The target is Mini-ribonuclease 3 from Bacillota.

Target sequence: MENAFEQTGAIVAAIRRALPTGEREQKAAQLPALNLAFIGDTVFDLYVRTLLVTQADAKVHELHLMSAKRVCAKGQAEGFRKIEPLLDDEEMGVYKRGRNSHLGTVAKNATISDYRTATGLETLIGYLYLNGRDERLTELMKLILE

Starting minibinder: SERAAMRDLFVKRFLRHAGYADRESLDSETQEAFDRFVNEDDSVEDLIENLPGFSDELKEALREQYDLYF

Structure prediction before any mutation:
Amino acid sequence: MENAFEQTGAIVAAIRRALPTGEREQKAAQLPALNLAFIGDTVFDLYVRTLLVTQADAKVHELHLMSAKRVCAKGQAEGFRKIEPLLDDEEMGVYKRGRNSHLGTVAKNATISDYRTATGLETLIGYLYLNGRDERLTELMKLILE
Amino acid sequence: SERAAMRDLFVKRFLRHAGYADRESLDSETQEAFDRFVNEDDSVEDLIENLPGFSDELKEALREQYDLYF
Repeated sequence: MENAFEQTGAIVAAIRRALPTGEREQKAAQLPALNLAFIGDTVFDLYVRTLLVTQADAKVHELHLMSAKRVCAKGQAEGFRKIEPLLDDEEMGVYKRGRNSHLGTVAKNATISDYRTATGLETLIGYLYLNGRDERLTELMKLILE
Repeated sequence: SERAAMRDLFVKRFLRHAGYADRESLDSETQEAFDRFVNEDDSVEDLIENLPGFSDELKEALREQYDLYF
């Protein structure tokens, strides 16, 4: 279990370092929340798929079904609740930028609320990735996916 | 087209968040509705009207997500 998270964290860091991202770290806090979520969605999925392929003796069809439960909005919202009390003010602010992309509206239903939480979580994950917070990223992903 | 590619990515993300493994997990009528939307044959309004297996809550989430990305 620990090896899958550490393996994923190392790969994620290596990808970031190998790409020509010059000013990405300096600008991560200024990127639009949805742009952070764009990459955070992929980073989150990489952790999930790495965990499942290394821990489950399952065929690819089953891996897709198992992955869907974790990466869906409801699954992400459940995972976020595990880490929410552990976030510092900076991290909470980044999450809220993503969650509140719908400016000034109250979520009409629980499904919309889960989608907004998922967007906020993906925004935070993308931020940690682009800002080079690799150990923190892996730490939070362990808690989300335990 | 660029718009069709954007729609395809949007649909993939939306369905993943709704808990579906992929578009192939949907019944054929629903798959065709998403295909017409992705291919720019239908509007998002047409798509929503042609999703009989989706709850009103999920359709409202679809509309909100569309407005956010488009």

All structures and binding outcomes here come from computation rather than experiment.

The first candidate, A21S/E64Q, is predicted to bind more poorly than the starting design, which remains the reference. Binder A21 only grazes target H64, whereas binder E64 forms a salt bridge with target R116 and a hydrogen bond to H102. The candidate cannot be placed reliably, but the loss of that charge pair is a plausible cause.

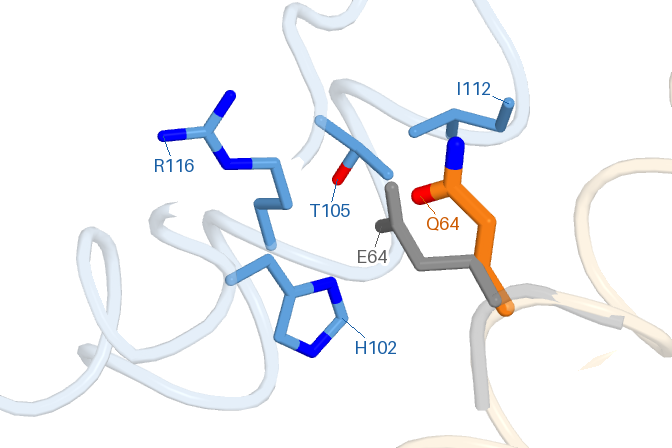
E64Q near target H102 and R116, with the old side chain gray, the new one orange and target residues blue. In every panel, a dashed line is a polar contact in that particular model; only those that persist from model to model count as bonds in the text.

For R16K/H17K, the predicted effect is favorable. In binder helix 1, K16 keeps the salt bridge to target D45 and the contact with V71, and adds a bridge to D41. K17 preserves the main-chain hydrogen bond to target A73 while bridging D41 and E122 and hydrogen-bonding to Q76 and the V71 backbone. Flexible, positively charged lysines appear well suited to this acidic patch, and the pair enters the reference.

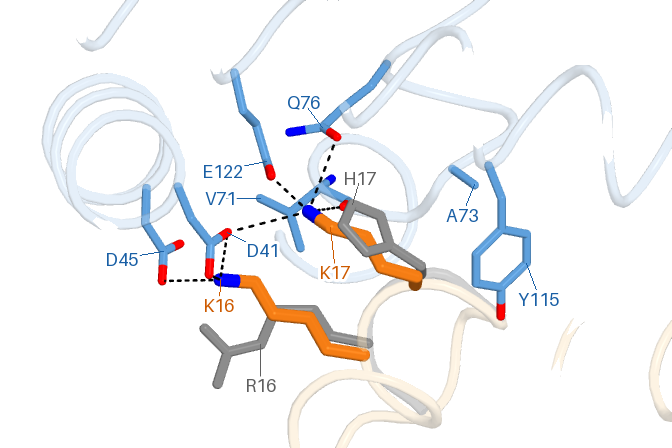
R16K/H17K among target D41, D45, V71, A73, Q76 and E122.

With E60Y/E64R, the modelled interaction is severely undermined. No dependable structure emerges. Binder E60 has only glancing contacts, but R64 replaces the partner of target R116 with a like charge, which may repel it.

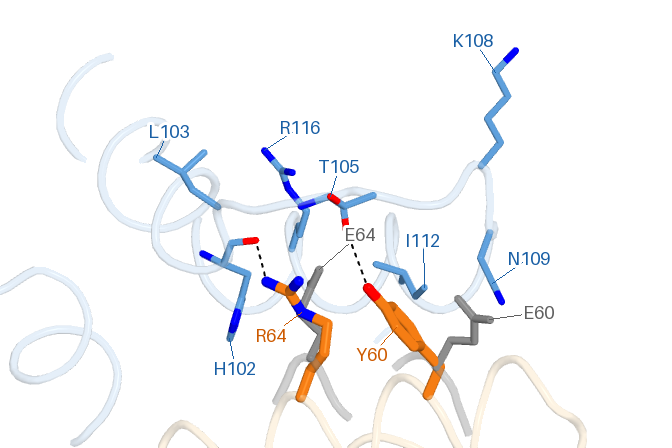
E60Y/E64R near target H102, K108, N109, I112 and R116.

The expected effect of K17Y/L68Y on binding is strongly detrimental. Tyrosine cannot reproduce the salt bridges of binder K17, and a second ring may crowd the place where binder L68 meets target L34, S101 and H102. Without a trustworthy placement, both explanations remain inferences.

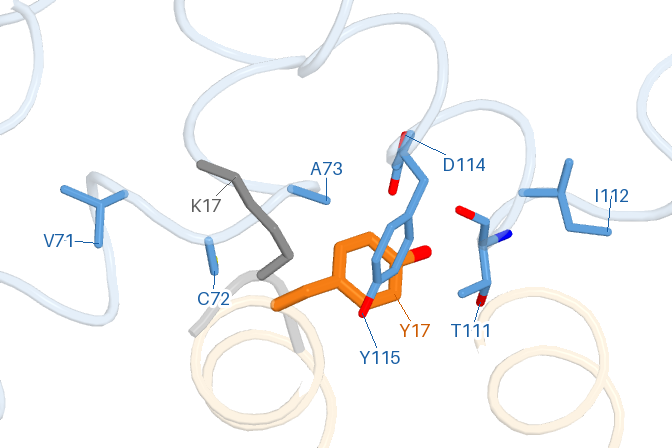
K17Y, laid onto the earlier design's pose, near target V71, C72, A73 and Y115.

A21P/L68I raises predicted affinity and becomes the reference. P21, in a binder loop, brushes target H64 and A68. I68, in helix 4, keeps the hydrophobic contact with target L34 but loses S101 and H102 in this model. The contacts do not explain the gain, although proline may stiffen the loop.

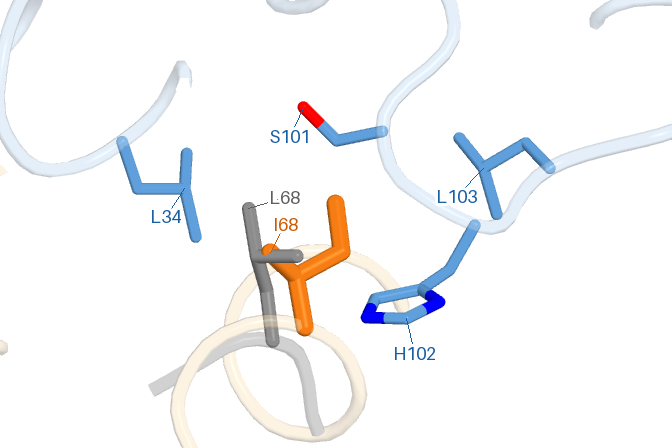
L68I beside target L34, S101 and H102.

The bottom line on K17G/L58I is much poorer predicted binding, with no reliable arrangement of the complex. Glycine removes the entire charged side chain at binder position 17 and tends to destabilize helices. Isoleucine also reshapes binder position 58, where leucine rests against target Y115.

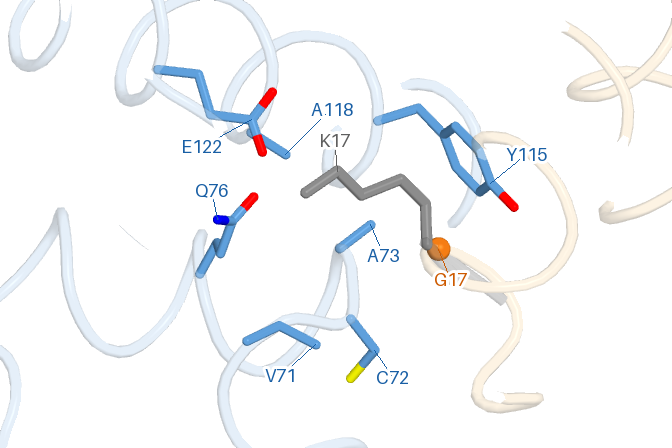
K17G, laid onto the earlier design's pose, near target V71, Q76, Y115 and E122.

For K17M/E60D, the computed effect is highly unfavorable, and the binder's position is again uncertain. Methionine approximates lysine's length but lacks its charge, suggesting that shape alone does not satisfy target D41 and E122. Shortening binder E60 may also cost its current hydrogen bond to target N109.

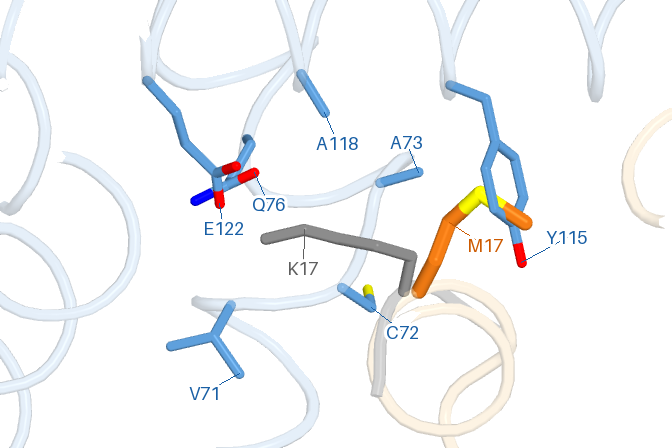
K17M, laid onto the earlier design's pose, near target V71, Q76, Y115 and E122.

Through A4R/L9Y/E60A/Y66H, the predicted interaction is reinforced, and all four mutations are carried forward. Binder Y9 reaches target F38, an aromatic contact that leucine did not make, and binder K17 now also touches target A118. A60 gives up the hydrogen bond to target N109, which therefore seems dispensable. Binder positions 4 and 66 make no lasting contact before or after. Y9 is an attractive explanation, but its contribution is not isolated.

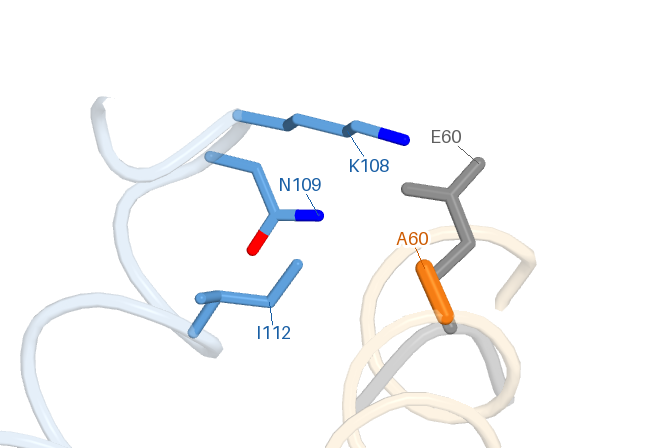
E60A near target K108, N109 and I112.

The effect of Y9W/R13V on modelled binding is detrimental. The larger W9 only skims target F38, while V13 forfeits arginine's salt bridge to target E122 and hydrogen bond to T119. Binder K17 also loses its hydrogen bonds to target V71 and Q76, and binder L58 leaves target Y115.

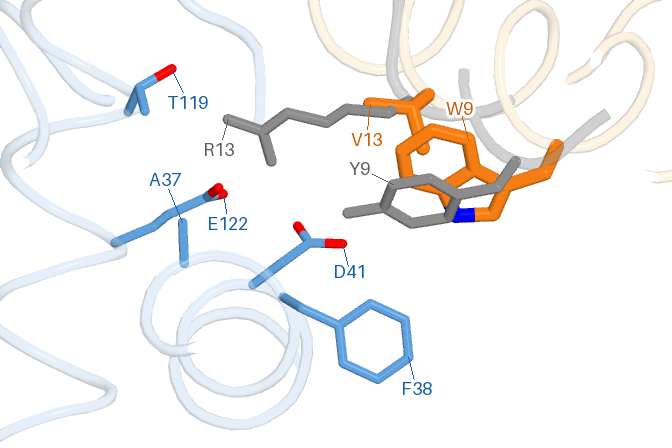
Y9W/R13V near target F38, D41, T119 and E122.

K17V/E57N sharply lowers expected affinity and yields no credible complex. Short, branched valine cannot supply lysine's polar network, and N57 removes a charge from the binder beside target N109. Every replacement of K17 so far has come with a second mutation, but their shared outcome points to the lysine.

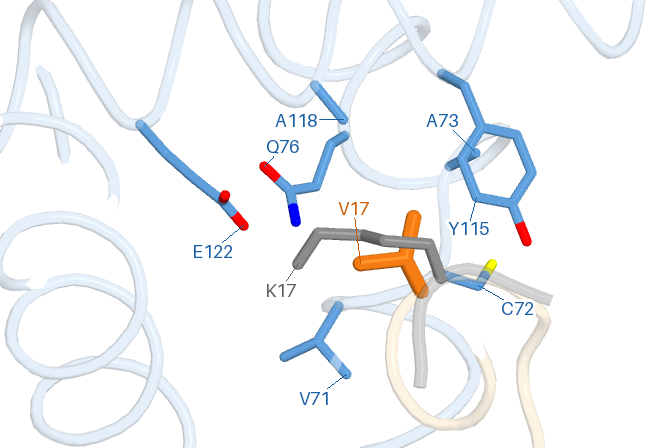
K17V among target V71, A73, Q76, Y115 and E122.

The verdict on R13A/I68F is far weaker predicted binding. A13 abandons target T119 and E122, while F68 still meets target L34 and H102 but no longer S101, which I68 touches in the current reference. Binder P21 gains contact with target A68, yet the K17 hydrogen bonds and L58 contact lost with Y9W/R13V vanish again. This repetition suggests that R13 helps seat the surrounding interface.

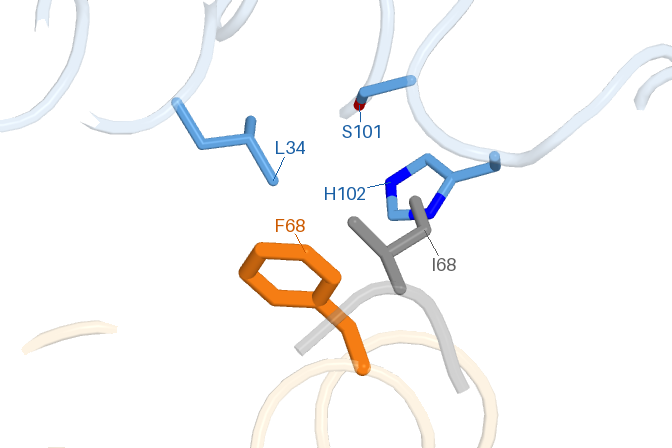
I68F beside target L34, S101 and H102.

For E57G/Q65N, the predicted effect is very unfavorable. Both mutations shorten side chains in binder helix 4, loosening the contact of position 57 with target N109 and of position 65 with Y115. Binder A60 settles against target I112, but binder Y9, R13 and K17 lose contacts with target F38, T119 and A73, respectively. Trimming one helix apparently disturbs the fit of the other.

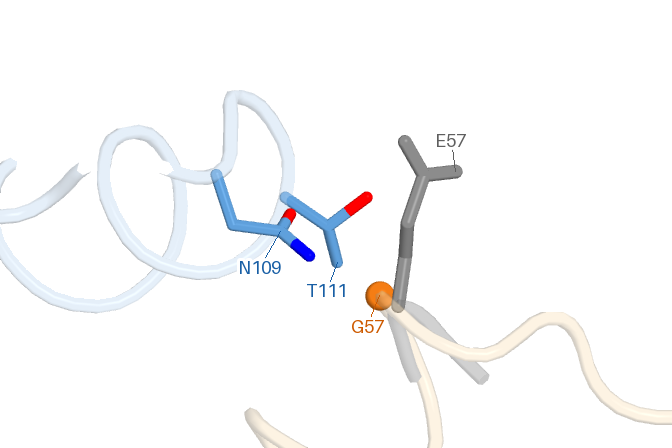
E57G near target N109 and T111.

With E2R/E57D, the computed interaction is strengthened, giving a new reference. Binder D57 retains both the negative charge and the contact with target N109, and binder position 2 has no persistent target contact in either form. Binder K17 gains a contact with target C72, but these small differences offer no clear explanation.

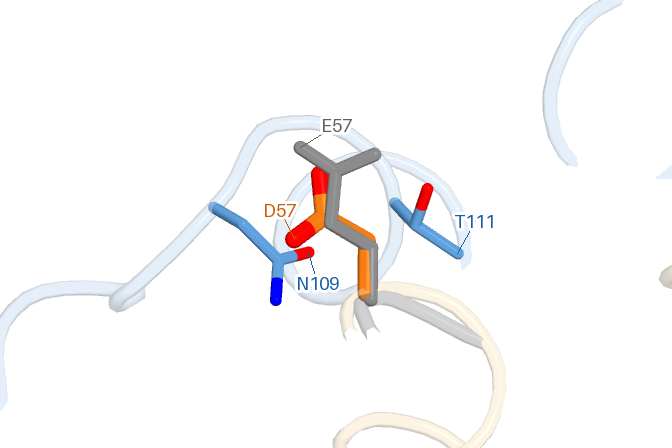
E57D near target N109 and T111.

K16R/D57S has an adverse effect on predicted binding. Binder R16 still bridges target D41 and D45 but loses V71. Binder S57 stays against target N109 and adds a hydrogen bond to T111 while giving up its charge. An extra hydrogen bond is thus no guarantee of a better design.

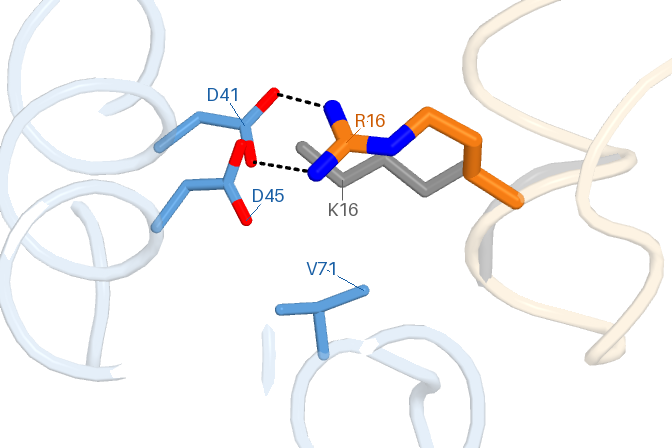
K16R beside target D41, D45 and V71.

A18L/E64A greatly reduces modelled affinity. Binder A64 cannot form the salt bridge to target R116. The main-chain hydrogen bonds from binder positions 14 and 18 to target Y115 disappear, as does the F14 contact with that ring, perhaps because L18 is too bulky for so close an approach. New hydrogen bonds from binder R13, D57 and Q65 do not make up the difference.

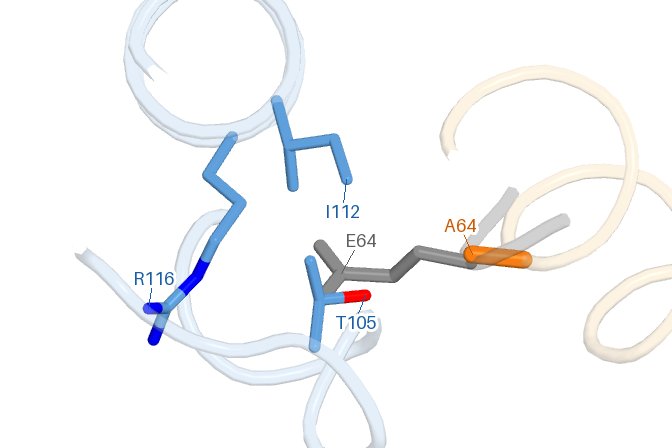
E64A near target T105, I112 and R116.

The result of K16R/D22G/E64D/Y69W is poorer predicted binding. Binder R16 bridges only target D41, losing D45 and V71, and G22 drops the loop's hydrogen bond to target H64. Binder D64 keeps the bridge to target R116 and touches I112, while W69 meets target L34 as tyrosine did. Binder A61 and D67 gain contacts, so the losses at positions 16 and 22 are the likelier causes.

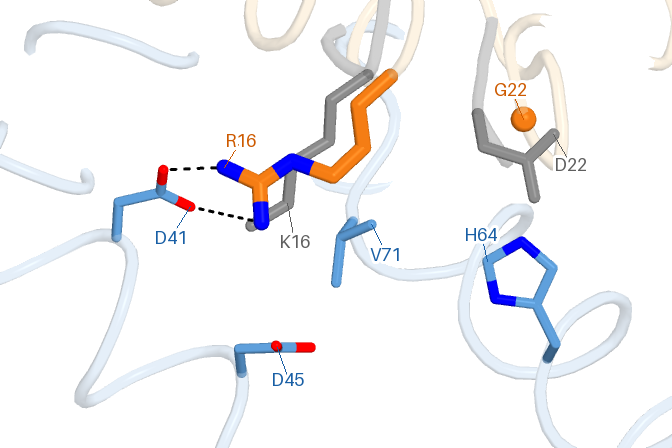
K16R/D22G near target D41, D45, H64 and V71.

The best design is therefore the reference established by E2R/E57D. It carries E2R/A4R/L9Y/R16K/H17K/A21P/E57D/E60A/Y66H/L68I, has a confidently modelled interface and is predicted to bind far better than the start.

Final sequence: SRRRAMRDYFVKRFLKKAGYPDRESLDSETQEAFDRFVNEDDSVEDLIENLPGFSDDLKAALREQHDIYF

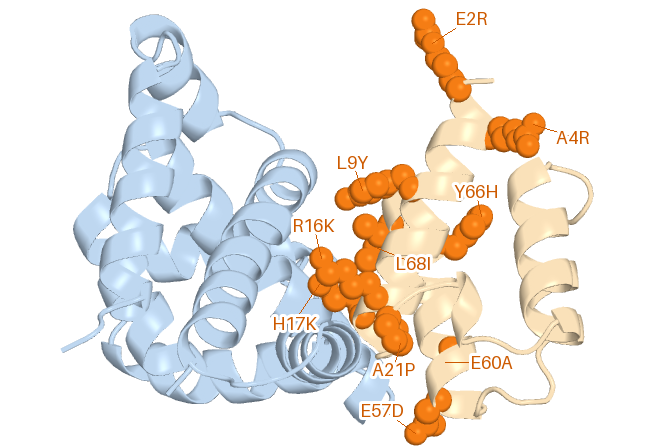
The final complex, with the target pale blue, the binder pale orange and side chains that differ from the start as orange spheres.

The predictions favor a binder whose first helix presents R13, K16 and K17 to the target's acidic D41, D45 and E122. Lysine is preferred at position 16, where it also meets target V71, and especially at 17, where it combines salt bridges with hydrogen bonding to the target backbone. Target Y115 is the other focus, surrounded by binder F14, L58, A61 and Q65, with a small A18 offering its main chain.

Around this center, the models favor binder Y9 against target F38, I68 and Y69 against target L34, and P21 and D22 beside target H64. They also prefer aspartate at binder position 57 and glutamate at 64, the latter paired with target R116. Because the mutations come in groups, individual preferences remain inferences. The changes to avoid are removing the charge at binder positions 13, 17 or 64, adding bulk at 18, placing an aromatic ring at 68, and shortening the side chain at 65.